Fitting a nanobody to a DUF5069 domain-containing protein

Let us begin with the surface the nanobody covered. It lay on a bacterial DUF5069 domain-containing protein, where several helices and their neighbouring loops brought together a cluster of aromatic side chains, a stretch of accessible backbone and a scattering of acidic and basic residues.

Here is the target sequence: MSTPIASFDLTQRPPRSPRSRLGGYAILPRMLDKGRAVLAGKNGEYHYDCGLDQHIIKFIGFDPAALSKELAAGKGDGEILEWLNANAKTPRTPWEIEAWSTYQDKRGPDSDAETLGFFAEKVGQFTKTREDIKTWFDFLDLDDHVSFGGKA

And here is the starting nanobody: EVQLVESGGRLVRTGGSLRLSCAASGFTSSIYEVGWFRQAPGKEREVVAAIRISNGSTTHASFVKGRFTISRDNAKNTVYLQMNSLKPEDTAVYYCAASLLFQDRRSREFAYWGQGTQVTVSS

Predicted structure:
């Protein structure tokens, strides 16, 4: 370990939105913010290699522990994207990436009936009037917003 | 409907062993991880161990020092916590919980919780 890892302090602000894209991949910027923050001891409640991250891990096919080592080396987002492209178990075309990221943007609880009740309950804890919170990414953005001082 | 039911909590002596069970029903492809948590009186709830449903990979909190082992029996939809070398400080209500494939915050990651089972370790 020769250099401290630059990272956001996730006890003071959220990671980037899951809607943010790197190389066209949704979720990826958020995953990297969390990975850097874990290495720097600044992750707060955020968890690297979590359930959310599994979506992109399975889509590209990479080892999150190997990615963590690349982050520990101090690599920036562009260098990480190059590493992922070189190490993907499932290389993806630009069309596939766009289709996948668009699907992720729109994914909601109505694709899994067991989670509908959980979603409604948690959204109801944040707001009684918003009717536009319909997808998992909507929920994550709202949760981040209210957790760091925002108003729903 | 996902339901988690813990069992096996009881009074044991220091140095004893106990196995907790978490019977699950209604698991879906959205369930990613099952974990054991504990909460002692006046303390915050803390994670003890977790296991990934897809591949069986486990994590354990450092304070258990290999004394506790999480495991699963997929045929019975049951997750276990084997607790050995129990100490009075292990006294707590133990909960199992299941996480979903959409979250990344520990306080919000686990969507379904069991009712809890009391473990009491006497000196």
């Amino acid at each position: 370990m020769s250099t401290p890892i630059a990272s956001f302090d996730l006890t003071q602000r959220p990671p980037r939105s899951p809607r943010s894209r790197l190389g066209g991949y949704a979720i990826l910027p958020r995953m990297l913010d969390k990975g850097r923050a874990v290495l720097a001891g600044k992750n707060g409640e955020y968890h690297y290699d979590c359930g959310l991250d599994q979506h992109i891990i399975k889509f590209i096919g990479f080892d999150p522990a190997a990615l963590s080592k690349e982050l520990a080396a101090g690599k920036g987002d562009g260098e990480i994207l190059e590493w992922l492209n070189a190490n993907a178990k499932t290389p993806r075309t630009p069309w596939e990436i766009e289709a996948w990221s668009t699907y992720q943007d729109k994914r909601g609880p109505d694709s899994d009936a067991e989670t509908l009740g959980f979603f409604a309950e948690k959204v109801g804890q944040f707001t009684k009037t918003r009717e536009d919170i319909k997808t998992w990414f909507d929920f994550l953005d709202l949760d981040d917003h209210v957790s760091f001082g925002g108003k729903a | 409907e996902v339901q988690l039911v813990e069992s096996g909590g009881r009074l044991v002596r220091t140095g004893g062993s106990l196995r907790l069970s978490c019977a699950a029903s209604g698991f879906t492809s959205s369930i990613y991880e099952v974990g054991w948590f504990r909460q002692a009186p006046g303390k915050e709830r803390e994670v003890v161990a977790a296991i990934r449903i897809s591949n069986g990979s486990t994590t354990h909190a450092s304070f258990v020092k290999g004394r506790f082992t999480i495991s699963r029996d997929n045929a019975k939809n049951t997750v276990y916590l084997q607790m050995n070398s129990l100490k009075p400080e292990d006294t707590a209500v133990y909960y199992c919980a299941a996480s979903l494939l959409f979250q990344d915050r520990r306080s919000r990651e686990f969507a379904y919780w069991g009712q809890g089972t009391q473990v009491t370790v006497s000196s």

All structures and outcomes here came from computational prediction, and none was measured. Residues are numbered sequentially along each chain, without an antibody numbering scheme.

At the start, the nanobody's CDR3 loop made most of the contacts, with help from CDR1 and CDR2. Each new design was made by swapping residues in the best one so far, which I will call the baseline.

We begin in CDR3, with F102Y. Against the target, this variant was predicted to perform on par with the baseline. The phenylalanine had rested against target F118, W136 and F139. Tyrosine kept F118 and W136 but let go of F139, while binder L101 gained contact with target H55. The added hydroxyl seemed tolerable but brought no advantage, so F102 stayed.

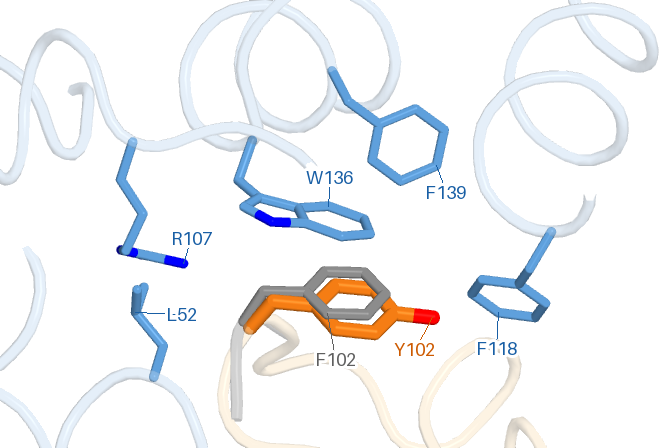
The F102Y swap beside target L52, R107, F118, W136 and F139, with the old side chain in gray, the new one in orange and target residues in blue. Dashes in these pictures mark polar contacts in a single prediction; the discussion ignores those that don't recur across predictions.

Under S30K, in CDR1, predicted binding was essentially unaffected. The serine had only grazed target D112, whereas lysine formed salt bridges with target D110 and D112. Meanwhile, binder L100 lost its contact with target T115, and binder Y112 lost its hydrogen bond to the backbone of target E114. The gains and losses may have cancelled, and the swap was not kept.

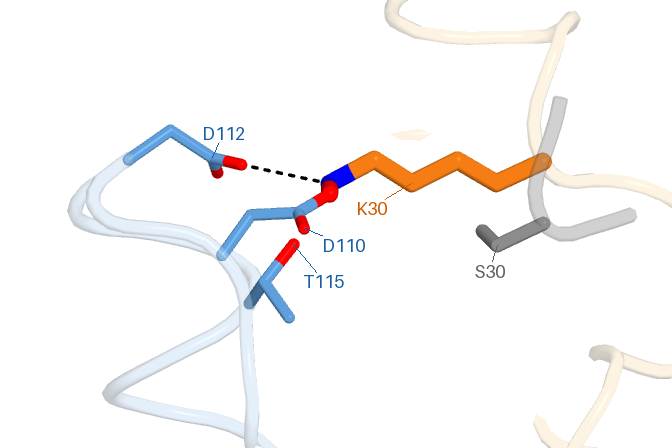
The S30K swap with target D110, D112 and T115.

The E33R swap, also in CDR1, was neutral for modelled binding. Neither side chain made a lasting contact with the target, which probably explains why reversing the charge mattered so little. The same contacts of binder L100 and Y112 disappeared again, suggesting that they counted for little. The baseline stood.

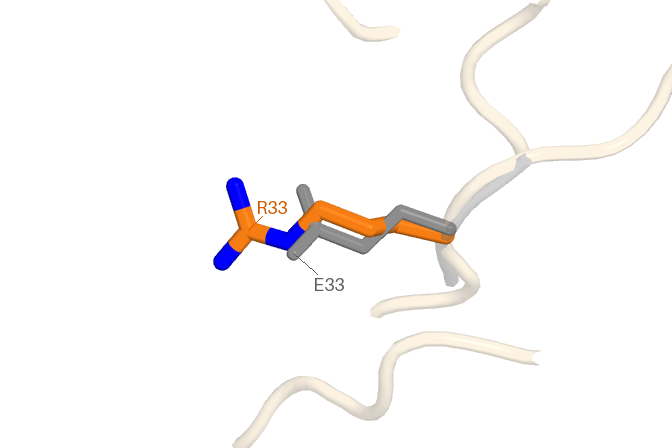
The E33R swap, with no target residue near enough to be drawn.

Back in CDR3, the F102H variant was predicted to perform worse than the baseline. The model could not place it reliably, so there were no new contacts to inspect. Histidine is smaller and more polar than either phenylalanine or tyrosine, and it may have been a poorer partner for target F118, W136 and F139. Phenylalanine was retained.

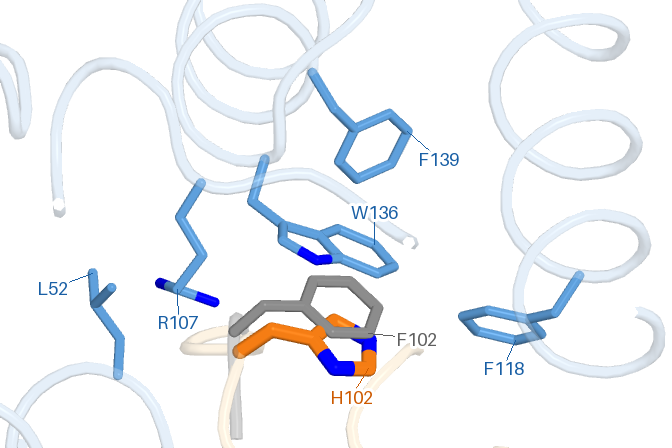
The F102H swap with target L52, R107, F118, W136 and F139.

The next design combined Y32R in CDR1 with L101T and Q103F in CDR3. Under these swaps, predicted binding was better. Binder Q103 had offered only a backbone hydrogen bond to target L52. Phenylalanine preserved that bond and settled its ring among target F118, W136, F139 and L140, while its neighbour, binder F102, gave up contact with F118.

At binder position 32, arginine kept the tyrosine's hydrogen bond to the backbone of target D49 and added a salt bridge to that residue, but no longer touched target Q54. At position 101, leucine had leaned on target G51 and Q54, whereas threonine only brushed the surface. Burying a ring in the hydrophobic cluster is an attractive explanation, but the swaps came together and none can take the credit alone. All three entered the baseline.

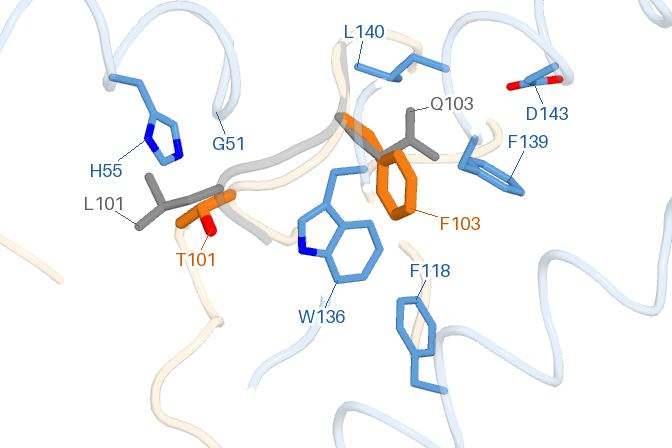
The Q103F and L101T swaps with target G51, H55, F118, W136, F139, L140 and D143.

The R105K swap, in CDR3, was predicted to hurt binding. Arginine had formed salt bridges with target E45 and D143. Lysine kept the bridge to D143, along with the contacts to target Y46 and S147, but merely rested against E45. Positive charge alone was apparently not enough, perhaps because arginine's broad guanidinium group could span the acids as a single amino group could not. R105 stayed.

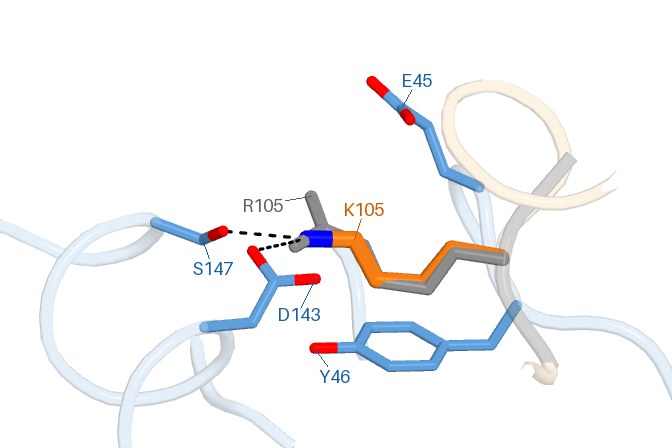
The R105K swap with target E45, Y46, D143 and S147.

Then came F27S in CDR1, together with S107R and E109T in CDR3. Against the target, this variant was predicted to perform far worse than the baseline. Beforehand, binder F27 had touched target E114, binder S107 had hydrogen-bonded to target E45, and binder E109 had hydrogen-bonded to target H47 and lain against it. Afterwards, no trustworthy arrangement of the complex emerged. Disturbing these supports at once may have been too much, though the blame could not be divided among them. The design was dropped.

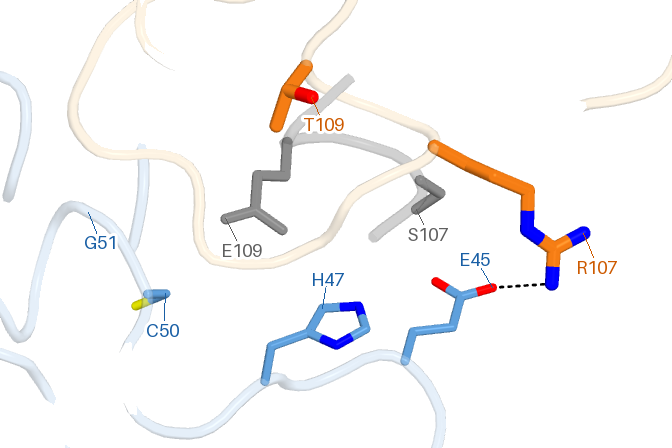
The S107R and E109T swaps with target E45, H47, C50 and G51.

Under R32D, in CDR1, computed binding was better. Arginine had engaged target D49 through a salt bridge and a backbone hydrogen bond, and had touched target C50 and G51. Aspartate held on to G51 alone, now with a hydrogen bond to its backbone. Elsewhere, binder R105 gained packing against target E45, and binder E1 lost a hydrogen bond to target E114.

You might have expected a penalty for giving up a salt bridge and putting an acid near target D49. A short side chain accepting a backbone hydrogen bond may simply have fitted this spot better, although the contacts did not fully explain the gain. D32 was carried forward.

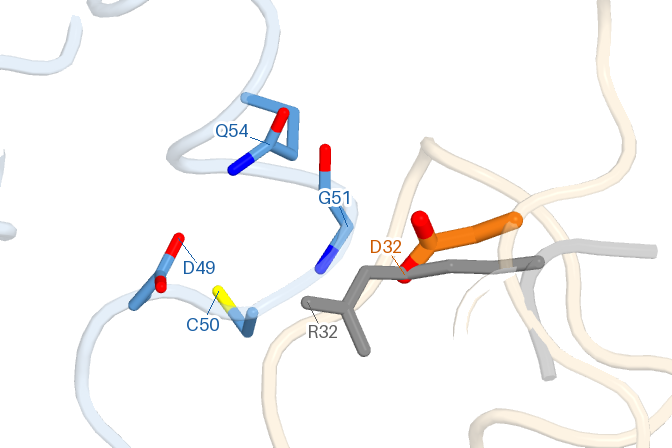
The R32D swap with target D49, C50, G51 and Q54.

The R52T swap, in CDR2, hurt predicted binding badly. Binder R52 had made a salt bridge with target D49, hydrogen-bonded to its backbone and lain against target Q54. Threonine made no persistent contact at all, presumably lacking both the reach and the charge. With aspartate at binder position 32, R52 had been the remaining positive partner for D49, and it stayed in the baseline.

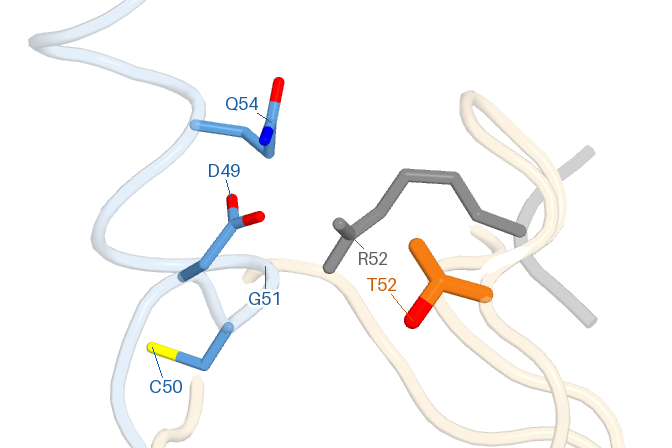
The R52T swap with target D49, C50, G51 and Q54.

A variant carrying T101Y, R106N and S107G, all in CDR3, was predicted to perform far worse than the baseline. By now, binder T101 was making backbone hydrogen bonds to target L52 and H55. Tyrosine kept the bond to L52 and traded the other for packing against target G51 and H55. Asparagine at 106 preserved the backbone bond to target E45 but lost the arginine's contact with target H47. Glycine at 107 lost the serine's bonds to E45, and binder E109 also lost its bond to H47. A looser hold on that target loop was a plausible cause, though no swap was tested alone. None was kept.

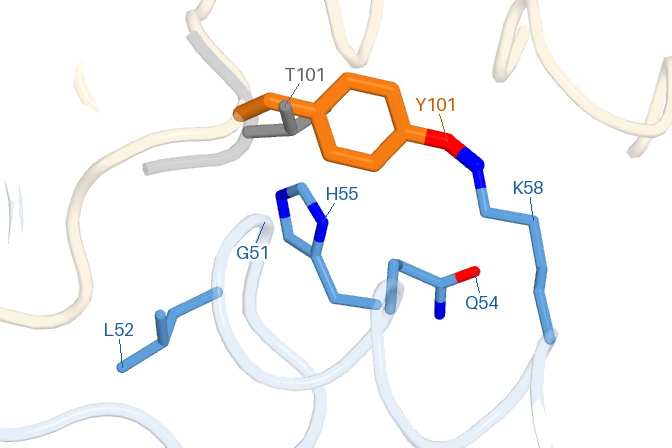
The T101Y swap with target G51, L52, Q54, H55 and K58.

Under T101M, modelled binding was worse. Methionine lay against target Q54 and H55 and retained the backbone hydrogen bond to H55, but the threonine's backbone pairing with target L52 was gone. Farther along the loop, binder R105 lost its packing against target E45, and binder R108 lost its hydrogen bond to target S147. The extra side-chain contact may have come at the price of a less well seated loop. The baseline was unchanged.

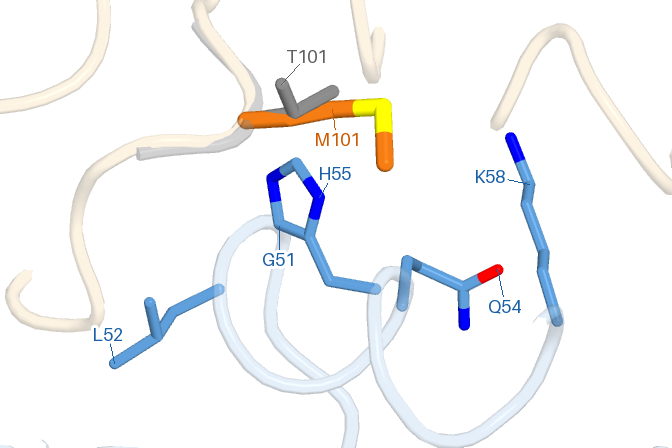
The T101M swap with target G51, L52, Q54, H55 and K58.

At the same position, the T101E swap was predicted to help binding. Glutamate preserved the backbone bonds to target L52 and H55, rested against H55 and formed a salt bridge with target R107. Binder Y112 did lose its packing against target E114. Since methionine is of similar length, the likely advantage was a complementary charge added without disturbing the backbone pairing. E101 joined the baseline.

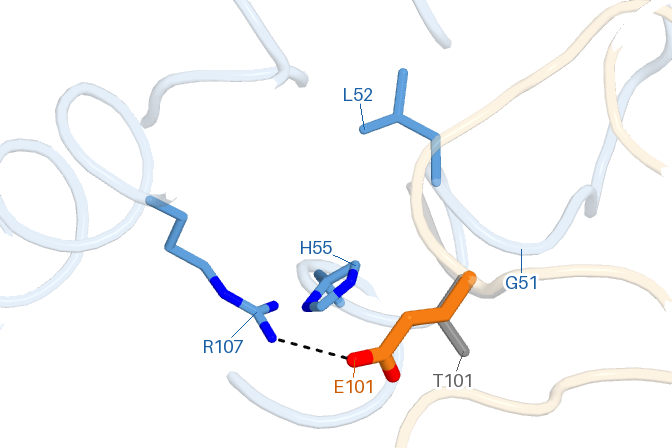
The T101E swap with target G51, L52, H55 and R107.

Against the target, the S107P variant in CDR3 was predicted to perform about as well as the baseline. Proline gave up the serine's hydrogen bond to target E45 and made no stable contact of its own. However, binder R108 picked up a salt bridge with E45, and binder F103 gained contact with target L140, which may have made up the difference. Serine stayed.

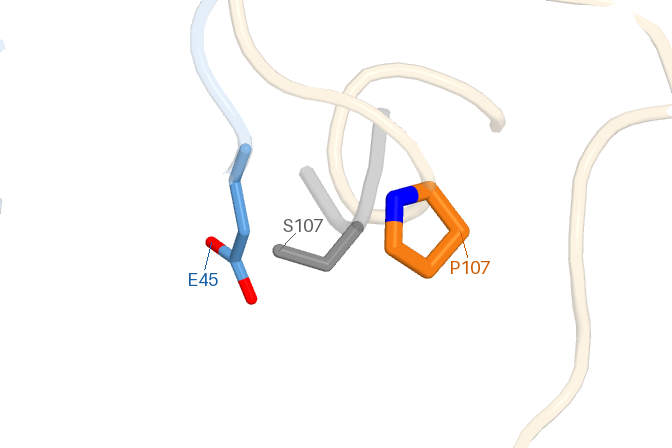
The S107P swap with target E45.

Under Y112M, at the end of CDR3, predicted binding was worse. The tyrosine had only skimmed target E114 and T115, and methionine made no consistent contact, so the interface offered little explanation. The ring might have helped support the nanobody's own loop. Y112 was retained.

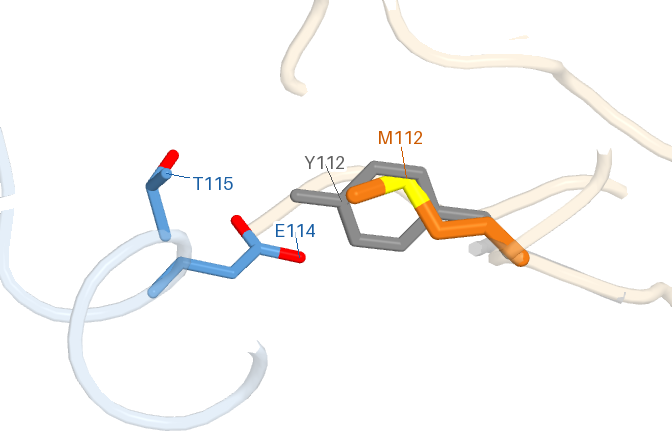
The Y112M swap with target E114 and T115.

The F103E swap, in CDR3, hurt computed binding. The ring's contacts with target F118, W136 and F139 vanished, as did the backbone bond to target L52, and the new carboxylate sat close to the like charge of target D143. Binder E101 and F102 also lost packing against target H55 and R107, respectively. Binder R105 gained a salt bridge with target D144, but that apparently could not offset the lost hydrophobic contact and the likely repulsion. F103 stayed.

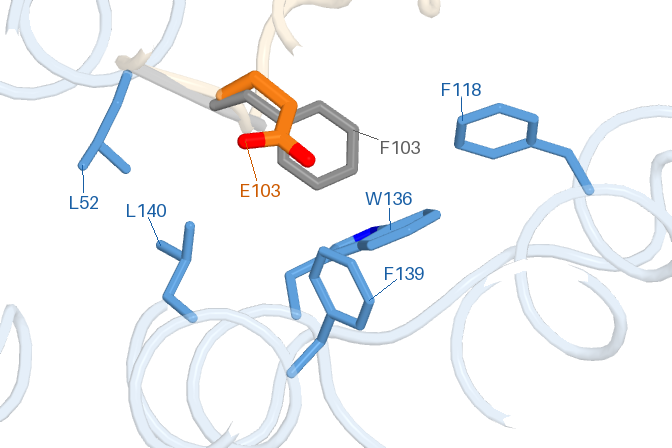
The F103E swap with target L52, F118, W136, F139 and L140.

The best design overall was therefore the one that emerged from T101E. It differed from the starting nanobody by Y32D, L101E and Q103F, and it was predicted to bind far better, with a confidently modelled interface.

Here is its sequence: EVQLVESGGRLVRTGGSLRLSCAASGFTSSIDEVGWFRQAPGKEREVVAAIRISNGSTTHASFVKGRFTISRDNAKNTVYLQMNSLKPEDTAVYYCAASLEFFDRRSREFAYWGQGTQVTVSS

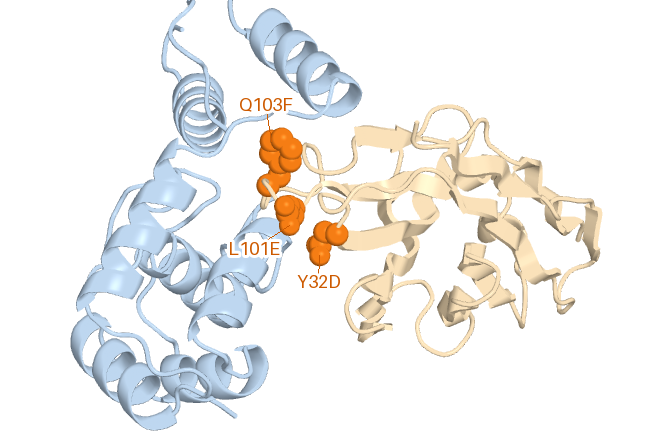
The whole final complex, with the target in pale blue, the binder in pale orange and the side chains that differ from the start as orange spheres.

So what did this target want from a binder? The predictions favored large aromatic side chains at binder positions 102 and 103, against the cluster around target W136. Beside them, they favored a glutamate at 101 that reached target R107 while its backbone stayed paired with target L52. Outside CDR3, they favored a short aspartate at 32 against target G51, and a long, positive arginine at 52 for target D49.

Charged residues in CDR3 carried much of the remaining interface. Arginine was preferred at binder 105, between target E45 and D143. Binder D104 paired with target R30 and K34, and binder R108 with target D143, although neither position was varied. Binder R106, S107 and E109 held the target loop at E45 and H47, and both designs that changed more than one of them, alongside another swap, fared far worse.

The predictions also argued against histidine at binder 102, an acid at 103, methionine at 101 or 112, lysine at 105 and a short, neutral residue at 52. Nor did they reward every added salt bridge: the lysine at binder 30 brought no gain, and position 32 did better with an aspartate that made none.